The target is a YCII-related domain-containing protein from a Planctomycetota bacterium.

Target sequence: MPYFVVTIEYIQDMSVVEEHTPAHRAFSAGLKERGLLLMSGPFNPRTGGMLLLKAESVNDAVAAFEDDPFKKLDIAKYDIREWIPKVGIELFEQ

Starting antibody Fv, each chain numbered sequentially: VH: EVQLVESGGGLVQPGGSLRLSCAASGFSISDRAIHWVRQAPGKGLEWVASIWAGYGVGYYADSVKGRFTISADTSKNTAYLQMNSLRAEDTAVYYCARENYVRKRNDLIYDVYWGQGTLVTVSS VL: DIQMTQSPSSLSASVGDRVTITCRASQSISNRLAWYQQKPGKAPKLLIYSASSLQSGVPSRFSGSRSGTDFTLTISSLQPEDFATYYCQQTFSFKSMGTFGQGTKVEIK

This is the structural model for those sequences.
Amino acid sequence: MPYFVVTIEYIQDMSVVEEHTPAHRAFSAGLKERGLLLMSGPFNPRTGGMLLLKAESVNDAVAAFEDDPFKKLDIAKYDIREWIPKVGIELFEQ
Amino acid sequence: EVQLVESGGGLVQPGGSLRLSCAASGFSISDRAIHWVRQAPGKGLEWVASIWAGYGVGYYADSVKGRFTISADTSKNTAYLQMNSLRAEDTAVYYCARENYVRKRNDLIYDVYWGQGTLVTVSS
Amino acid sequence: DIQMTQSPSSLSASVGDRVTITCRASQSISNRLAWYQQKPGKAPKLLIYSASSLQSGVPSRFSGSRSGTDFTLTISSLQPEDFATYYCQQTFSFKSMGTFGQGTKVEIK
């Protein structure tokens, strides 16, 4: 099953980002509970964040974010790319 | 060891209120979503509401928005469904449930833990 | 919302028959599809997850398959304990327990 690197970039003020962060984190927990999300976290400085996913296709990875508050409210823009891990893959395949 | 036990069902008149409880054991409700799913007599299963107690976030089906409120008391490891403005179509067995996804090696194993259900009857 | 269209609504079959039940999703849900068995007065029992993975303790006569957004539960040789109602469930949604098909009642002929 392919891996995907998802990066998000905030395109609204940090006050809006912070207001909706609890709902975004609940969404991310839902993806993790369902085995789509492997890990995620914000960048430093906090201009956005990264999520690492495992999904059947790029279309399924894109569809996974339909209910993300950051996507629905245009708080962040998303870049989703299939990723082929080479070095260190044993960390995810234990 | 994971158990969910519903309680609080009963007979109530239309427009009335009822609070259901889902007592959890074998895990913390701060770590997993708790779901309510109902089944009207002779009908199929319908998702009603979900709560991520650790994040303070709940979601509702359109059919119950504004009438039902899902909540949790993490110190009692219990989720609640407050049902207001009850209608005859809310008559159902109400189940609470918890999903479980476990990544083991490269396999994703899925299971669901269901409670026994509690009957809510809305009738004059 | 993701709609799950399950067919047939009911069927009559004899012990030993091959039974096929289908669900169609209104959009792609990946392989995120579960099949449940429910007997009267009991909570649903998970049979199949991830479209085709057999849950522990479920007999091998049960199988699941996928073609795009079409999903199939097959019982290769129906047994007396298999007379029940069967539901599909999409498990793609994060905010809910997903959406269930309307169910298929399998009755003895």

All structures and changes in binding described here are predictions, not measurements.

Trial 1, heavy-chain Tyr101Phe in CDR-H3, is predicted to be harmless. Either ring rests against target Glu33 and Arg34 at the end of a helix, suggesting that the hydroxyl adds little here. The starting design remains the baseline.

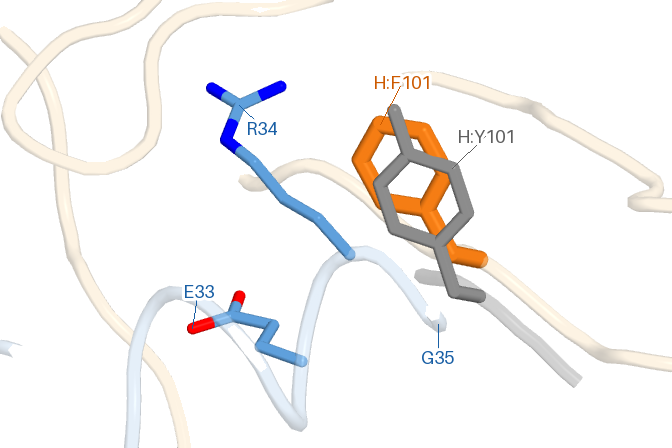
Heavy-chain Tyr101Phe with target Glu33, Arg34 and Gly35; in all close-ups the old side chain is gray, the new one orange and the target blue. The close-ups each come from a single predicted structure, whose polar contacts are dashed; the text counts only contacts that most of the models share.

Trial 2, heavy-chain Tyr55Arg + light-chain Ser96Val, is predicted to impair binding and is discarded. Tyr55, in CDR-H2, lies across target Arg25, Ala26 and Ala29, while the backbone of Ser96, in CDR-L3, hydrogen-bonds to target Arg34. The mutant cannot be placed reliably on the target. Replacing a flat ring with a positive charge near Arg25 may be unfavorable, but either mutation could be responsible.

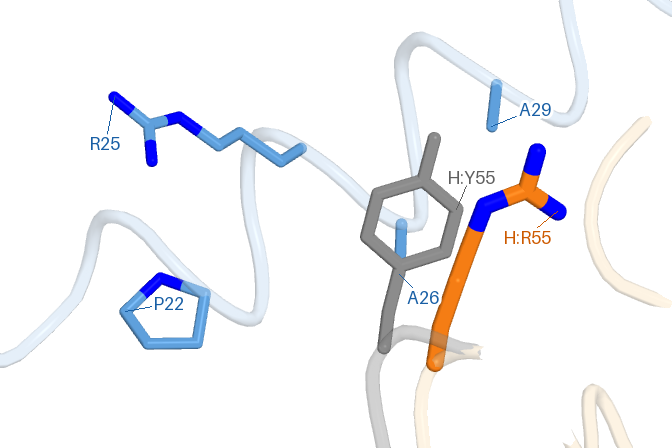
Heavy-chain Tyr55Arg with target Pro22, Arg25, Ala26 and Ala29.

Trial 3 combines heavy-chain Tyr101Leu with light-chain Asn31Ser + Ser93Arg + Phe94Tyr and leaves predicted binding about the same. Leu101 keeps target Glu33 and Arg34 and adds Gly35, and Ser31 hydrogen-bonds to target Glu56. Arg93 forms salt bridges with target Glu66 and Asp67, but Tyr94 and light-chain Lys95 no longer lie against Asp67. Gains and losses may cancel, and none of the mutations is kept.

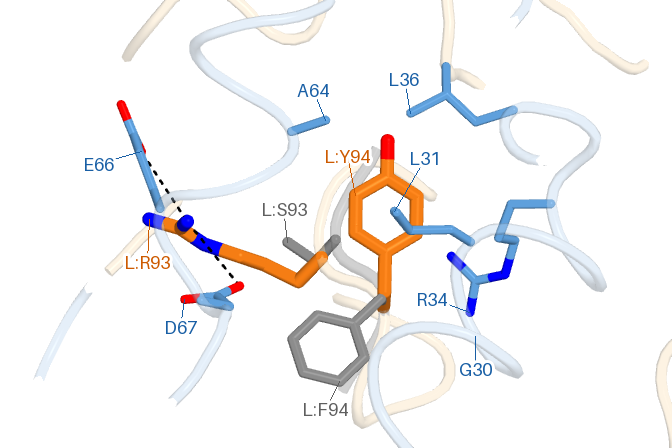
Light-chain Ser93Arg + Phe94Tyr with target Gly30, Leu31, Arg34, Leu36, Ala64, Glu66 and Asp67.

In trial 4, light-chain Phe92Trp in CDR-L3 is predicted to improve binding. Phenylalanine touches only target Ala63, whereas tryptophan also reaches Asp60 and Ala64 on the same helix and Leu36 in a neighboring loop. The larger ring probably covers this mostly nonpolar patch more completely. This design becomes the baseline.

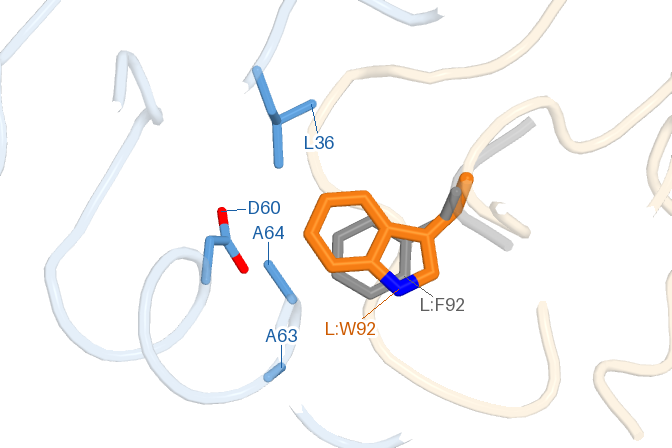
Light-chain Phe92Trp with target Leu36, Asp60, Ala63 and Ala64.

Trial 5 applies heavy-chain Tyr101Phe to the new baseline, where it is predicted to be helpful and is retained. The ring stays against target Glu33 and Arg34 but gives up a hydrogen bond that tyrosine makes to Arg34 in this background. Nearby, heavy-chain Trp52 gains target Ala29 and light-chain Phe94 gains target Ala26, while other contacts lapse. These shifts do not clearly explain the benefit, which, given trial 1, appears to depend on context.

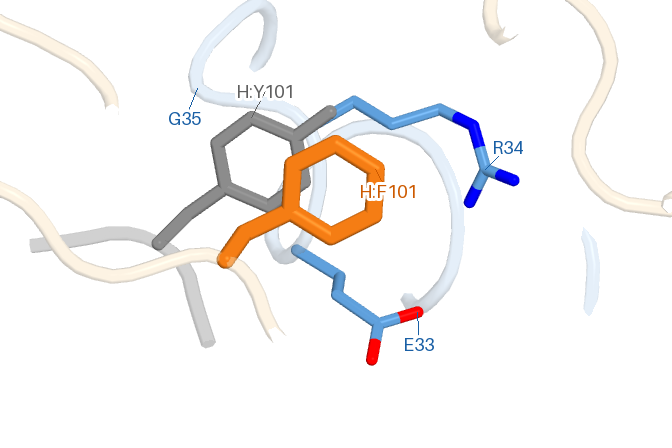
Heavy-chain Tyr101Phe with target Glu33, Arg34 and Gly35.

For trial 6, heavy-chain Arg103His + light-chain Gln55Lys, the prediction is improved binding, and both mutations join the baseline. Arg103, in CDR-H3, sits near the like-charged target Lys54, and the largely neutral histidine may relieve that repulsion. Neither His103 nor either residue at light-chain position 55, in CDR-L2, makes a stable target contact here. The contribution of each mutation is unresolved.

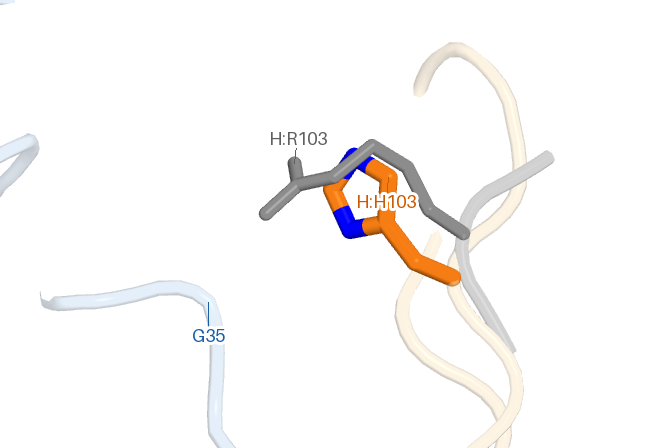
Heavy-chain Arg103His with target Gly35.

Light-chain Ser93Asn in CDR-L3, trial 7, is predicted to be harmful and is dropped. The backbone hydrogen bond to target Arg34 survives, so the local contacts offer no explanation. The cost may be indirect, since light-chain Lys95 loses its salt bridge to target Asp67 and light-chain Asp1 its hydrogen bond to target Glu66.

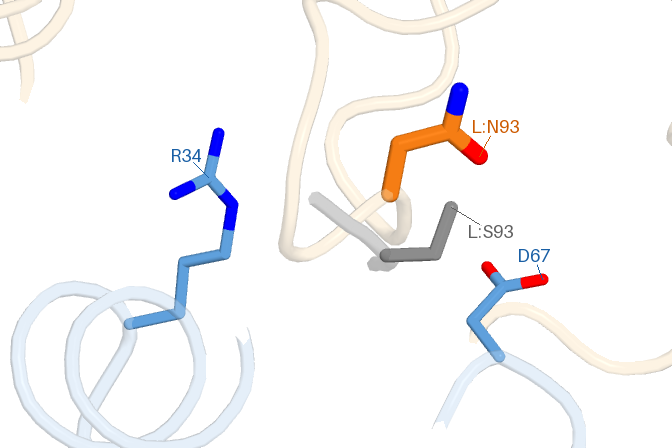
Light-chain Ser93Asn with target Arg34 and Asp67.

Trial 8, heavy-chain Tyr55Phe + Leu108Arg with light-chain Phe94Ser + Ser96Arg, is predicted to impair binding severely. Phe55 preserves the tyrosine's contacts. Arg108 leaves target Arg34 for Met1 and the Gly35 backbone, and Ser94 still touches target Phe27 but offers no ring. Arg96 hydrogen-bonds to Arg34 through its backbone. Lost nonpolar surface and added positive charge around Arg34 are plausible causes, though no mutation is isolated. The baseline stands.

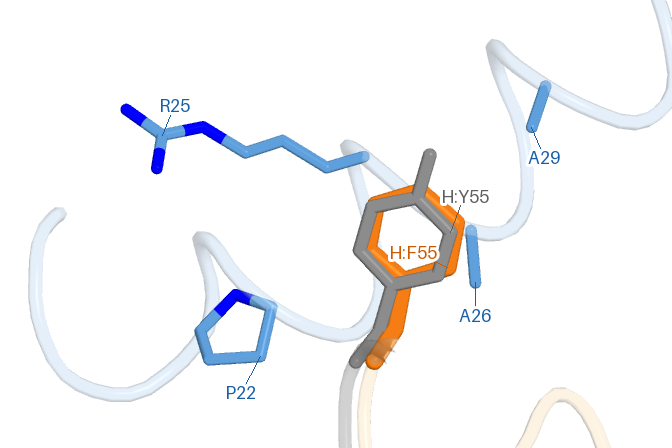
Heavy-chain Tyr55Phe with target Pro22, Arg25, Ala26 and Ala29.

Trial 9, heavy-chain Ala33Arg + Gly54Lys + Arg105Gln with light-chain Lys95Pro, is predicted to improve binding, and the whole set is carried forward. Arg33, in CDR-H1, forms a salt bridge to target Glu33 that alanine cannot make, while heavy-chain Arg32 loses its own. Pro95 gives up the lysine's salt bridge to target Asp67 but also removes a positive charge near target Lys72. Heavy-chain positions 54 and 105 have no lasting target contact before or after. Elsewhere, heavy-chain His103 gains a hydrogen bond to the target Lys32 backbone. Better charge pairing may contribute, but the benefit belongs to the combination.

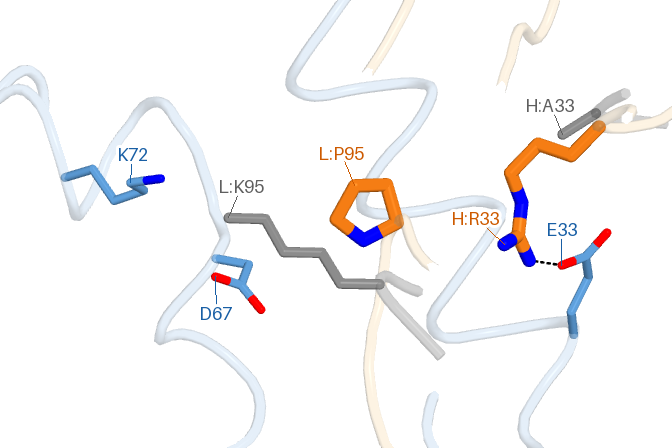
Heavy-chain Ala33Arg and light-chain Lys95Pro with target Glu33, Asp67 and Lys72.

In trial 10, heavy-chain Arg33Lys is predicted to be harmless. Lysine maintains the salt bridge to target Glu33, suggesting that a long, positive side chain of either kind suffices. The baseline keeps arginine.

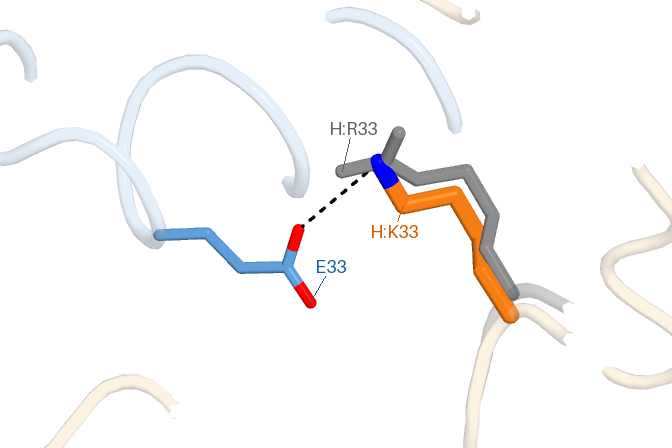
Heavy-chain Arg33Lys with target Glu33.

Trial 11, heavy-chain Tyr55Gln, is predicted to be very harmful and is rejected. Glutamine retains only target Ala26, losing Arg25 and Ala29. The small alanines leave a flat helix face that an aromatic ring probably covers much better than a narrow polar side chain. This reading also fits trial 2.

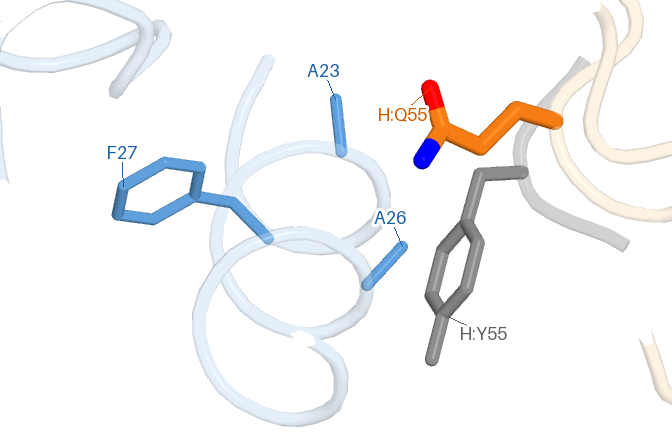
Heavy-chain Tyr55Gln with target Ala23, Ala26 and Phe27, the old binder superimposed on the new pose.

Trial 12 introduces light-chain Phe94Pro and is predicted to impair binding. Proline keeps target Phe27 and Gly30 and adds Leu31 and Arg34, but loses Ala26. The salt bridge from heavy-chain Arg33 to target Glu33 also disappears, as does the backbone hydrogen bond from light-chain Trp92 to target Arg34. A short, rigid residue may seat the loop differently on the helix. Phe94 stays.

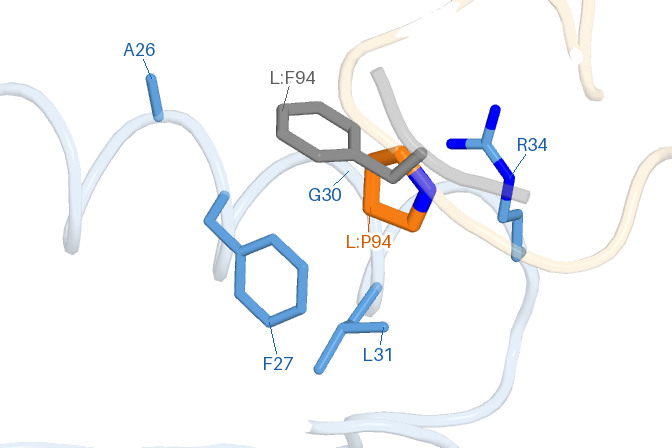
Light-chain Phe94Pro with target Ala26, Phe27, Gly30, Leu31 and Arg34.

With heavy-chain Phe101Trp, trial 13, predicted binding is essentially unchanged. Tryptophan meets the same target Glu33 and Arg34, so its extra bulk apparently finds nothing more to cover. The baseline keeps phenylalanine.

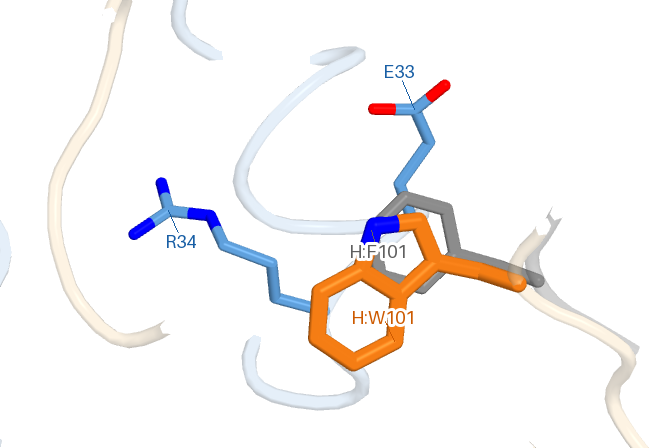
Heavy-chain Phe101Trp with target Glu33 and Arg34.

Trial 14, light-chain Ser30Asp in CDR-L1, is predicted to be harmful and is not adopted. Serine hydrogen-bonds to target Glu56. Aspartate loses that bond and puts a negative charge beside Glu56 and Asp60, which probably repel it.

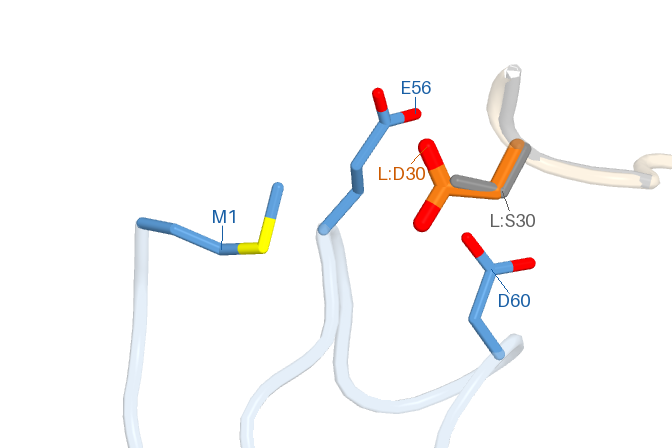
Light-chain Ser30Asp with target Met1, Glu56 and Asp60.

In trial 15, heavy-chain Leu108Trp in CDR-H3 is predicted to impair binding. Leucine lies against target Arg34, whereas tryptophan touches Gly35 instead. The bulky ring may not fit the leucine's place, and arginine made a similar shift in trial 8. Leu108 is kept.

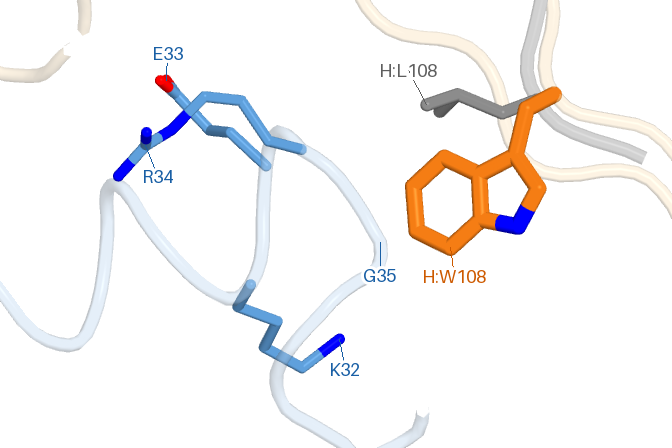
Heavy-chain Leu108Trp with target Lys32, Glu33, Arg34 and Gly35.

Trial 16, heavy-chain Phe101Tyr + His103Arg + Asp107Asn with light-chain Trp92Phe, is predicted to impair binding greatly and is discarded. Phe92 loses target Leu36 and Ala64. Arg103 only grazes target Gly35, forfeiting the histidine's hydrogen bonds to the Lys32 and Glu33 backbone. Tyr101 keeps the same neighbors, and position 107 stays clear of the target. The individual costs are unknown, but the result agrees with trials 4 to 6, whose changes it largely reverses.

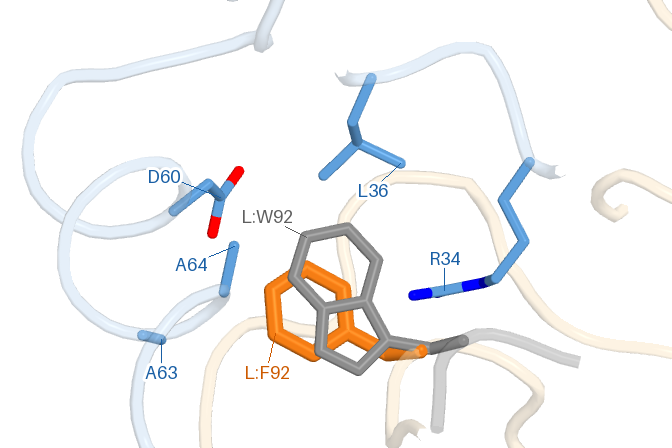
Light-chain Trp92Phe with target Arg34, Leu36, Asp60, Ala63 and Ala64.

The best design is the baseline from trial 9, which has a confidently modelled interface and is predicted to bind far better than the start. It carries heavy-chain Ala33Arg + Gly54Lys + Tyr101Phe + Arg103His + Arg105Gln and light-chain Gln55Lys + Phe92Trp + Lys95Pro.

Final sequence: VH: EVQLVESGGGLVQPGGSLRLSCAASGFSISDRRIHWVRQAPGKGLEWVASIWAKYGVGYYADSVKGRFTISADTSKNTAYLQMNSLRAEDTAVYYCARENFVHKQNDLIYDVYWGQGTLVTVSS VL: DIQMTQSPSSLSASVGDRVTITCRASQSISNRLAWYQQKPGKAPKLLIYSASSLKSGVPSRFSGSRSGTDFTLTISSLQPEDFATYYCQQTWSFPSMGTFGQGTKVEIK

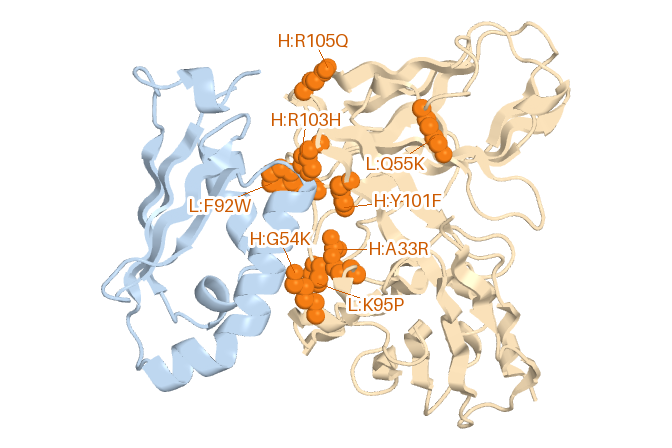
The final complex, with the target pale blue, the binder pale orange and side chains that differ from the start as orange spheres.

Against this target, the predictions favor aromatic coverage of the helix running from Arg25 to Arg34, supplied by heavy-chain Trp52 and Tyr55 and light-chain Phe94. They also favor tryptophan at light-chain 92, spanning target Leu36, Asp60, Ala63 and Ala64. Around target Glu33 and Arg34, the preferred arrangement has arginine or lysine at heavy-chain 33, phenylalanine or tryptophan at 101 and leucine at 108. Histidine at heavy-chain 103 is also favored, although it is never changed alone. The acidic target Glu56 and Asp60 are met by hydrogen-bond donors, light-chain Ser28 and Ser30, with light-chain Arg66 pairing with Glu56.

The predictions disfavor negative charge at light-chain 30, asparagine at light-chain 93, loss of the aromatic ring at heavy-chain 55 or light-chain 94, and extra bulk at heavy-chain 108. More tentatively, they argue against positive charge near target Lys54.